Biochemist: What is the target, and where does the binder sit?

Structural biologist: It is RecU from Clostridium, a resolvase that cuts Holliday junctions in DNA, though this sequence may be just one domain. An antibody Fv faces a patch of helices and loops, mostly toward the C-terminal end. All structures and binding effects here are model predictions and should not be taken as experimental results.

Biochemist: The target sequence is: MQNQGKKFEQDFYNSFLSSHKKVFIYRLRDSSSAWNIGEKGRFTISNMCDFIAFYKKLLLLELKSFRGKSCPFTNIKKHQVVEMYNSQKNCDDVKAFFIFNFRDLKETYAVNINYIYNIYTERTRKSVSLNFCKENGTLIGQEIKRTRYSYNLKKFLEDIA

The starting heavy and light chains are: VH: QVKLVESGGGVVQPGRSLRLSCEASGFTVSDHPMHWVRQAPGKGLEWVAVIPRGGSNQYYADSVKGRFTISRDNSKNTVFMQMDSLRAEDTAVYYCHRKYEDYDYKGDYWGQGTLVTVSS VL: DIQMTQSPSTLSASVGDRVTITCRASQFIDDELAWYQQKPGKAPKLLIYKASSLQSGVPSRFSGSGSETHFTLTISSLQPDDVATYYCQELDELPYTFGQGTKVEIK

The predicted pose of the binder on its target:
């Protein structure tokens, strides 16, 4: 069976490419175990996010796909939250988002890093809930086309401008 | 210093429309989810609607879904509620509410309310 | 939608009495519950957030307890200023449902 998280990432990538003529999106390579060269030479390379993209601004996108009504913070890497936050804070032309895909609910939301950073660093929650995404994020429409999802990024791209 | 002021209430006949306004000061309205809560005379509180930060999607109580529309004009720092096809059971005081958030529990603010009366 | 059942509907007590109001959720809401006080002709005022945390400026005689589906607001020593209607609200899942209210009166 194909990994459902990788299917989400591929479908999102394809939808982003077809959303506008003047877009760019690039998947950052997974480097999680490539650099283990013994005990004293081990290197761990960890990407800031899943995708870098462009539409009017540089976009840093971390994608999470899961079942249920919440994404536990144990599934979110602290360095990604901090690095994405600092990148957006330090440059007006950088926007950073988590994209939360609630698989069994068939709902997807883009949430700006500022709101994730606030609840992550203040330890006021243990997870990012569906309800939090509804109040703080942009709904990304989705529909099934044959056996894959197509994501409607129009409103998301308009909000970036 | 945060202040919410509702207006636009009044007496209308069933089936008519009314537009409520909630003017915010002391903060930027688009930085927060904004809610409407109503209270029929002598009755309890009922949550009605929310417009999230993004403003791309809105949520409604089933009792008003399809008849009420929450919206926002950022240039006026104001939240609106368009109320169409009004019914007698919509008679209530309508409150604008900025609900506290996980990173600002002190930030819970209510307006004074505006009365809507739907006479039959 | 989540149903919030609040009891009692009306409560009459003497100054200095311990007063207890309960609120039950129809499903698990963890600690996503707030308590409000409302005096006649006024907007509601937040007393308790996250089931048990006291809002700034609220007298320490107010306390909240409970989790999951059963919640309690306690006034340890009722004062004349506490005559009001009290509401719980779940904040776990839209639509955010209120309890029906408890009117507290002095004998």
């Amino acid at each position: 069976m194909q990994n459902q998280g990788k299917k989400f990432e591929q479908d999102f990538y394809n939808s982003f490419l077809s959303s506008h003529k003047k877009v760019f999106i690039y998947r950052l390579r997974d480097s999680s175990s490539a650099w283990n060269i013994g005990e004293k030479g081990r290197f761990t390379i960890s990407n800031m996010c899943d995708f870098i993209a462009f539409y009017k601004k540089l976009l840093l996108l971390e994608l999470k796909s899961f079942r249920g009504k919440s994404c536990p913070f144990t599934n979110i890497k602290k360095h990604q939250v901090v690095e994405m936050y600092n990148s957006q804070k330090n440059c007006d032309d950088v926007k950073a988002f988590f994209i939360f895909n609630f698989r069994d609910l068939k709902e997807t939301y883009a949430v700006n890093i500022n709101y994730i950073y606030n609840i992550y660093t203040e330890r006021t929650r243990k997870s990012v809930s569906l309800n939090f995404c509804k109040e703080n994020g942009t709904l990304i429409g989705q529909e099934i086309k044959r056996t894959r999802y197509s994501y409607n990024l129009k409103k998301f791209l308009e909000d970036i401008a | 210093q945060v202040k919410l002021v509702e207006s636009g209430g009044g007496v209308v006949q069933p089936g008519r429309s009314l537009r409520l306004s909630c003017e915010a000061s002391g903060f930027t309205v688009s930085d927060h989810p904004m809610h409407w809560v109503r209270q029929a005379p002598g009755k309890g509180l009922e949550w009605v609607a929310v417009i999230p930060r993004g403003g791309s999607n809105q949520y409604y109580a089933d009792s008003v879904k399809g008849r009420f529309t929450i919206s926002r004009d950022n240039s006026k720092n104001t939240v609106f509620m368009q109320m169409d096809s009004l019914r007698a059971e919509d008679t209530a005081v309508y409150y604008c509410h900025r609900k506290y958030e996980d990173y600002d529990y002190k930030g819970d603010y209510w307006g004074q309310g505006t009365l809507v009366t739907v006479s039959s | 939608d989540i149903q919030m059942t609040q009891s009692p509907s009306t409560l009459s007590a003497s100054v200095g009495d311990r007063v207890t109001i309960t609120c039950r959720a129809s499903q698990f809401i963890d600690d996503e519950l707030a308590w409000y006080q409302q005096k006649p002709g006024k907007a509601p005022k937040l007393l308790i957030y996250k089931a048990s945390s006291l809002q700034s400026g609220v007298p320490s005689r107010f306390s909240g307890s409970g989790s999951e589906t059963h919640f309690t607001l306690t006034i340890s020593s009722l004062q004349p200023d506490d005559v009001a209607t009290y509401y719980c609200q779940e904040l776990d899942e839209l639509p955010y449902t209120f309890g029906q209210g408890t009117k507290v009166e002095i004998k």

Numbering runs sequentially along each chain. What happens with heavy S56A+Y59K and light E32P+Y96V?

Structural biologist: Heavy S56 and Y59 rest against target K155 and K134. Light E32 forms a salt bridge with target R125, and light Y96 hydrogen-bonds to target N131 and E135. Predicted affinity decreases sharply, and no reliable pose emerges. Losing polar partners while placing a lysine near K134 could explain it, but the edits cannot be separated.

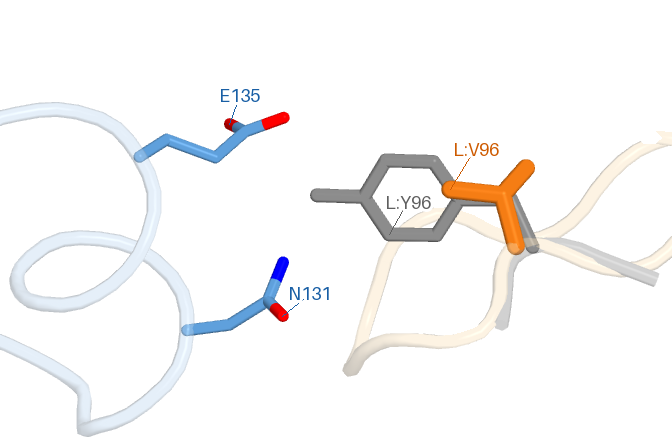
Light Y96V is laid onto the earlier pose near target N131 and E135, with the old side chain gray, the new one orange and target residues blue. Throughout, dashed lines are the polar contacts of just the one model drawn; the text goes by what most predictions agree on, which may be fewer bonds.

Biochemist: And heavy Y105F?

Structural biologist: Heavy Y105, in CDR-H3, only grazes target T124. Predicted affinity is essentially unchanged. Phenylalanine packs against T124, so the hydroxyl seems dispensable, but the starting design remains the running best.

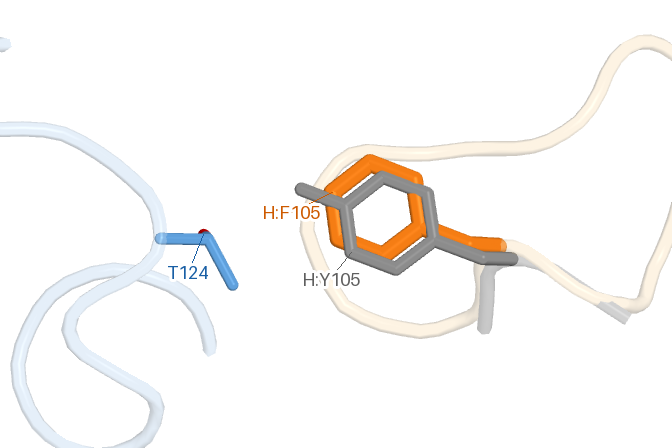
Heavy Y105F is shown beside target T124.

Biochemist: What about heavy P33S+D102N?

Structural biologist: Heavy P33, in CDR-H1, lies against target E135. Heavy D102 touches target I119 and T124 and forms a salt bridge with R125. The pair is predicted to weaken binding. Serine hydrogen-bonds to the E135 backbone, while asparagine holds R125 through a hydrogen bond and leaves I119 and T124. The lost charge pairing, the lost proline ring or both may be responsible.

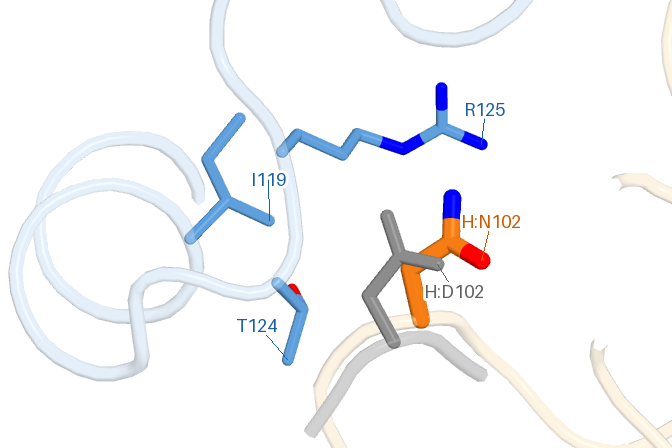
Heavy D102N is shown with target I119, T124 and R125.

Biochemist: How does heavy K99L with light E32D fare?

Structural biologist: Both original residues make salt bridges, heavy K99 to target E135 and light E32 to target R125. Predicted affinity decreases steeply, with no trustworthy pose. Leucine cannot balance the charge of E135, and the shorter aspartate may not reach R125.

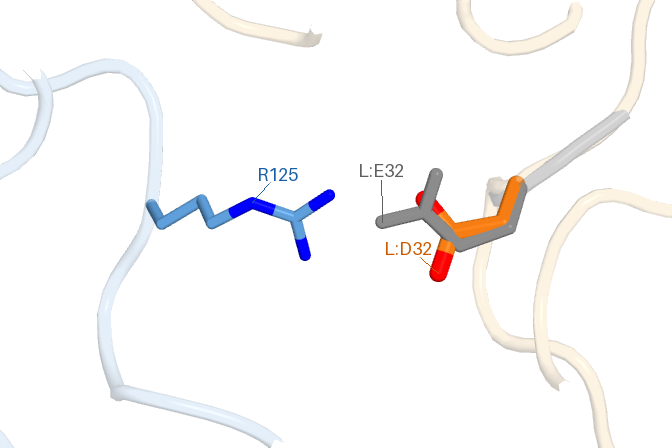
Light E32D is overlaid on the earlier pose near target R125.

Biochemist: Take heavy Y59K with light L91Y.

Structural biologist: Heavy Y59 leans on target K134, and light L91 just brushes target N131. This variant is predicted to weaken binding greatly, and its placement is uncertain. Both variants carrying Y59K fare badly, hinting at repulsion from K134, though neither isolates it. The bulky new tyrosine could also crowd the interface.

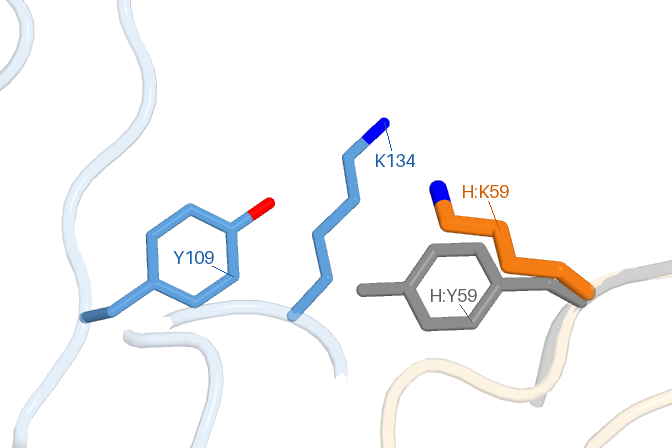
Heavy Y59K is overlaid on the earlier pose near target Y109 and K134.

Biochemist: What does heavy Y103T with light E93L do?

Structural biologist: Heavy Y103 packs against target N118, and light E93 pairs with target K69. Predicted affinity decreases. Threonine still contacts N118, but leucine loses the salt bridge and only skims target N131. That missing charge is a plausible cause, although the smaller heavy side chain may contribute.

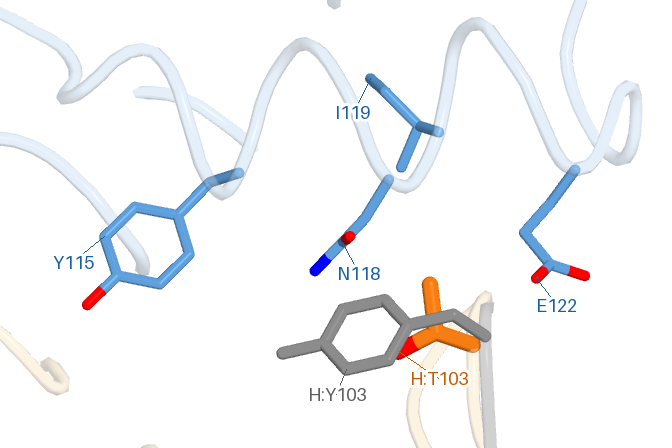
Heavy Y103T is shown with target Y115, N118, I119 and E122.

Biochemist: And heavy K99Y with light K50T?

Structural biologist: Heavy K99 is the salt-bridge partner of target E135, while light K50 hardly reaches target T124. Together the edits are predicted to weaken binding severely, leaving no dependable pose. As with leucine, a neutral residue at heavy 99 deprives E135 of its countercharge, my main suspect despite the accompanying edit.

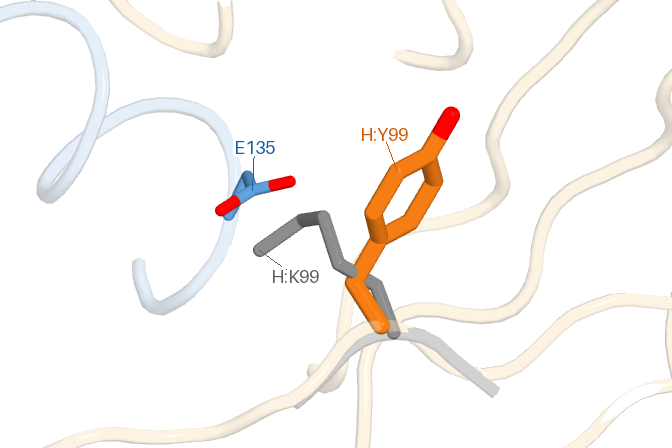
Heavy K99Y is overlaid on the earlier pose near target E135.

Biochemist: What of heavy N57I+D102E and light E93T+Y96W?

Structural biologist: Heavy N57 touches target L139. Heavy D102 and light E93 pair with target R125 and K69, and light Y96 hydrogen-bonds to target N131 and E135. Predicted affinity decreases greatly, and the complex cannot be placed with confidence. A lost charge and larger side chains at polar contacts could all matter. The running best is still the start.

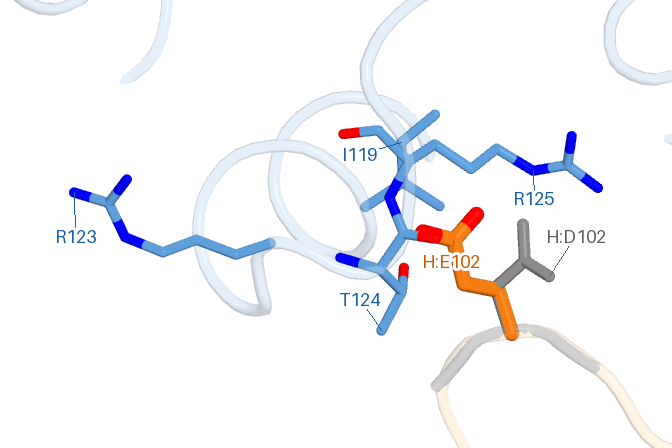
Heavy D102E is overlaid on the earlier pose near target I119, R123, T124 and R125.

Biochemist: How about heavy G54P+K99R?

Structural biologist: Heavy G54, in CDR-H2, has no lasting target contact, and heavy K99 pairs with target E135. The edits are predicted to strengthen binding, making this the running best. Proline packs against target N136 and G137, arginine preserves the salt bridge, and light D92 gains a backbone hydrogen bond to target N131. Proline may steady the loop, and arginine offers more hydrogen-bond donors, but neither can be credited alone.

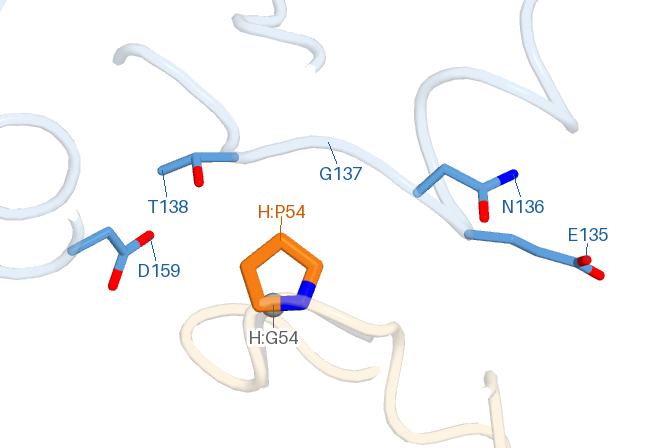
Heavy G54P is shown with target E135, N136, G137, T138 and D159.

Biochemist: On that background, what does light Y96L do?

Structural biologist: Light Y96 lies against target N131 and E135 and hydrogen-bonds to the latter. Predicted affinity holds about level. Leucine makes only faint contact, and the light D92 bond to N131 disappears, but heavy H35 now hydrogen-bonds to E135, perhaps compensating. The running best keeps tyrosine.

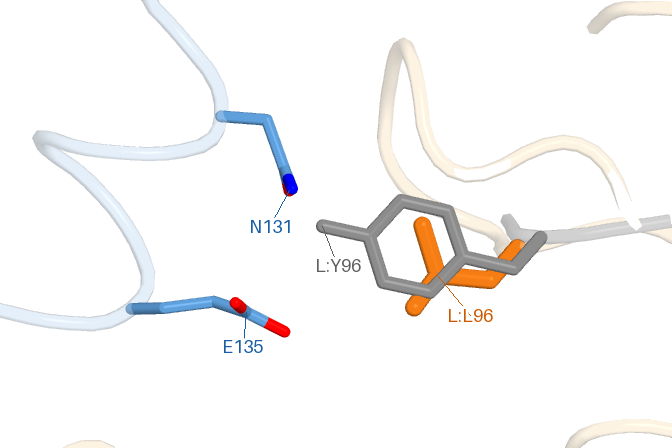
Light Y96L is shown with target N131 and E135.

Biochemist: And heavy E101G?

Structural biologist: Heavy E101, in CDR-H3, scarcely touches target N136. Predicted affinity increases, and the edit joins the running best. Glycine makes no steady contact itself, but heavy H35 bonds to target E135, heavy D102 packs on target F132, and light D92 pairs with target K69. The benefit looks indirect: glycine may let the loop settle, or remove an unhelpful negative charge near E135.

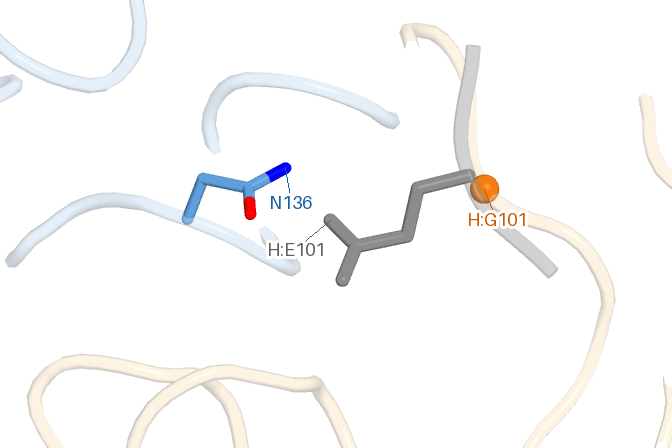
Heavy E101G is shown near target N136.

Biochemist: What happens with heavy P54L?

Structural biologist: Heavy P54 sits against target N136 and G137. Leucine is predicted to weaken binding substantially. It only grazes target T138 and D159, while heavy P52 leaves target K134 and heavy N57 loses a hydrogen bond to the backbone of target L139. The larger side chain seems to displace its neighbours in CDR-H2.

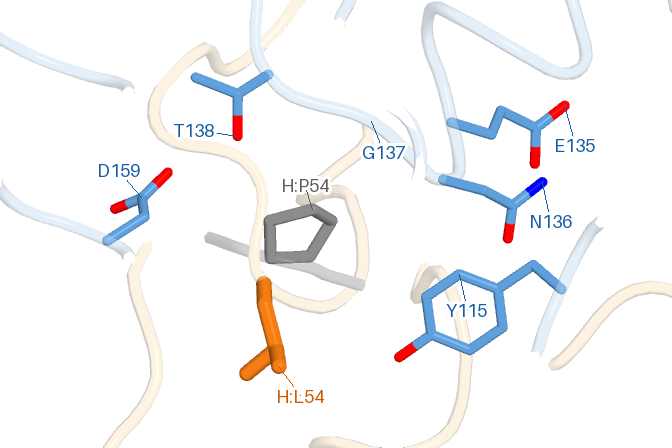
Heavy P54L is shown with target Y115, E135, N136, G137, T138 and D159.

Biochemist: And heavy P54N?

Structural biologist: This replaces the same packing on target N136 and G137. Predicted affinity again decreases sharply. Asparagine hydrogen-bonds to target T138 and the G137 backbone, yet heavy P52 loses target K134. Compact shape and loop geometry apparently matter more here than extra hydrogen bonds, so proline stays.

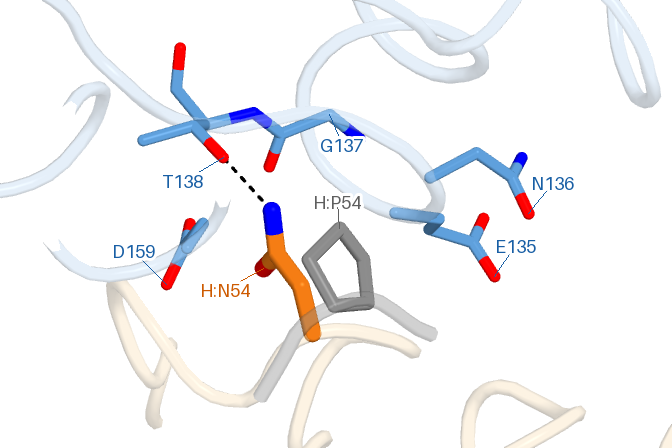
Heavy P54N is shown with target E135, N136, G137, T138 and D159.

Biochemist: What about heavy P33L?

Structural biologist: Heavy P33 packs against target E135. The edit is predicted to weaken binding drastically, and no credible pose remains. Leucine may crowd E135 or alter the CDR-H1 backbone. The earlier serine variant also lost ground, consistent with a preference for proline.

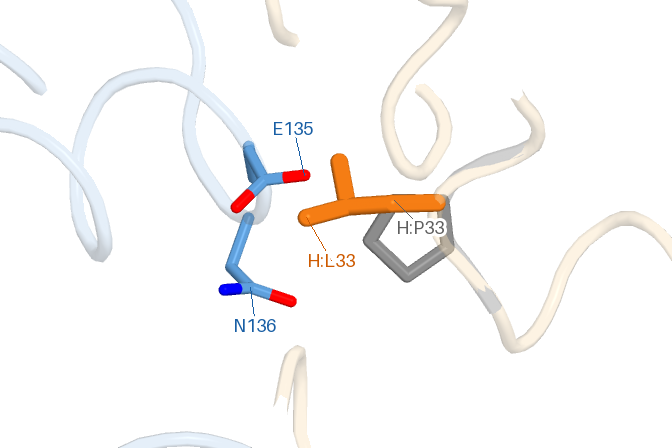
Heavy P33L is overlaid on the earlier pose near target E135 and N136.

Biochemist: How does heavy Y103D with light Q55E+D92R+E93D fare?

Structural biologist: Heavy Y103 touches target N118, and light Q55 has no steady contact. Light D92 and E93 both pair with target K69, and D92 also makes a backbone hydrogen bond to target N131. Predicted affinity increases, giving a new running best. Heavy D103 packs on target N118 and F132. Light D93 keeps the K69 salt bridge, R92 only brushes K69 and N131, and E55 stays clear. Light D31 gains a salt bridge to target R125, and light K50 packs against that arginine. Fuller engagement of R125 may explain the gain, but no individual edit can claim it.

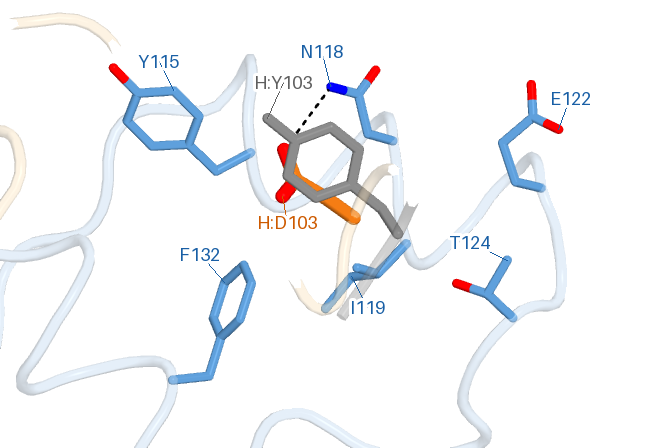
Heavy Y103D is shown with target Y115, N118, I119, E122, T124 and F132.

Biochemist: And heavy Y59T with light L91V?

Structural biologist: Heavy Y59 rests on target K134, and light L91 hydrogen-bonds through its backbone to target N131. Predicted affinity shows little change, so the running best stands. Valine keeps the bond, which needs no particular side chain, while threonine loses contact. Heavy P52 leaves K134 and heavy S56 loses a hydrogen bond to target D159, perhaps offset by heavy D102 packing on target I119.

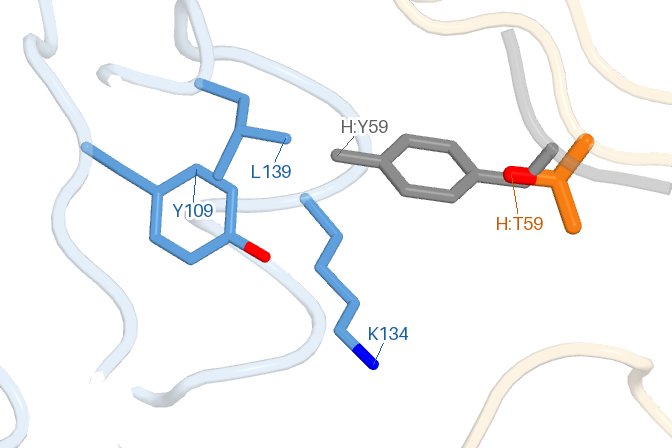
Heavy Y59T is shown with target Y109, K134 and L139.

Biochemist: Which design is best overall?

Structural biologist: The one carrying heavy G54P+K99R+E101G+Y103D and light Q55E+D92R+E93D. Its predicted affinity increases greatly over the start, and its interface is modelled with confidence.

Its sequences are: VH: QVKLVESGGGVVQPGRSLRLSCEASGFTVSDHPMHWVRQAPGKGLEWVAVIPRPGSNQYYADSVKGRFTISRDNSKNTVFMQMDSLRAEDTAVYYCHRRYGDDDYKGDYWGQGTLVTVSS VL: DIQMTQSPSTLSASVGDRVTITCRASQFIDDELAWYQQKPGKAPKLLIYKASSLESGVPSRFSGSGSETHFTLTISSLQPDDVATYYCQELRDLPYTFGQGTKVEIK

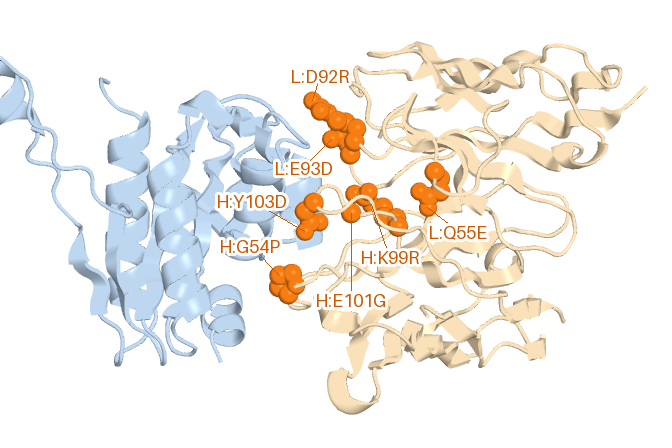
The whole final complex is shown with the target pale blue, the binder pale orange and side chains that differ from the start as orange spheres.

Biochemist: So what does this target want from a binder?

Structural biologist: The predictions favor surrounding target E135 with a positive residue at heavy 99, proline at heavy 33, and hydrogen bonds from heavy H35 and the heavy R53 backbone. They favor proline at heavy 54 against target N136 and G137, and glycine at heavy 101. Acidic side chains suit the target's basic residues: heavy D102 and light D31 and E32 for R125, and light 93 for K69.

There is some latitude, with phenylalanine tolerated at heavy 105, leucine at light 96, and heavy T59 together with light V91. The clearest things to avoid are leucine at heavy 33 and leucine or asparagine at heavy 54. Less certainly, because those edits come in combinations, the predictions disfavor lysine at heavy 59 and neutral replacements at heavy 99 and 102 or light 32 and 93.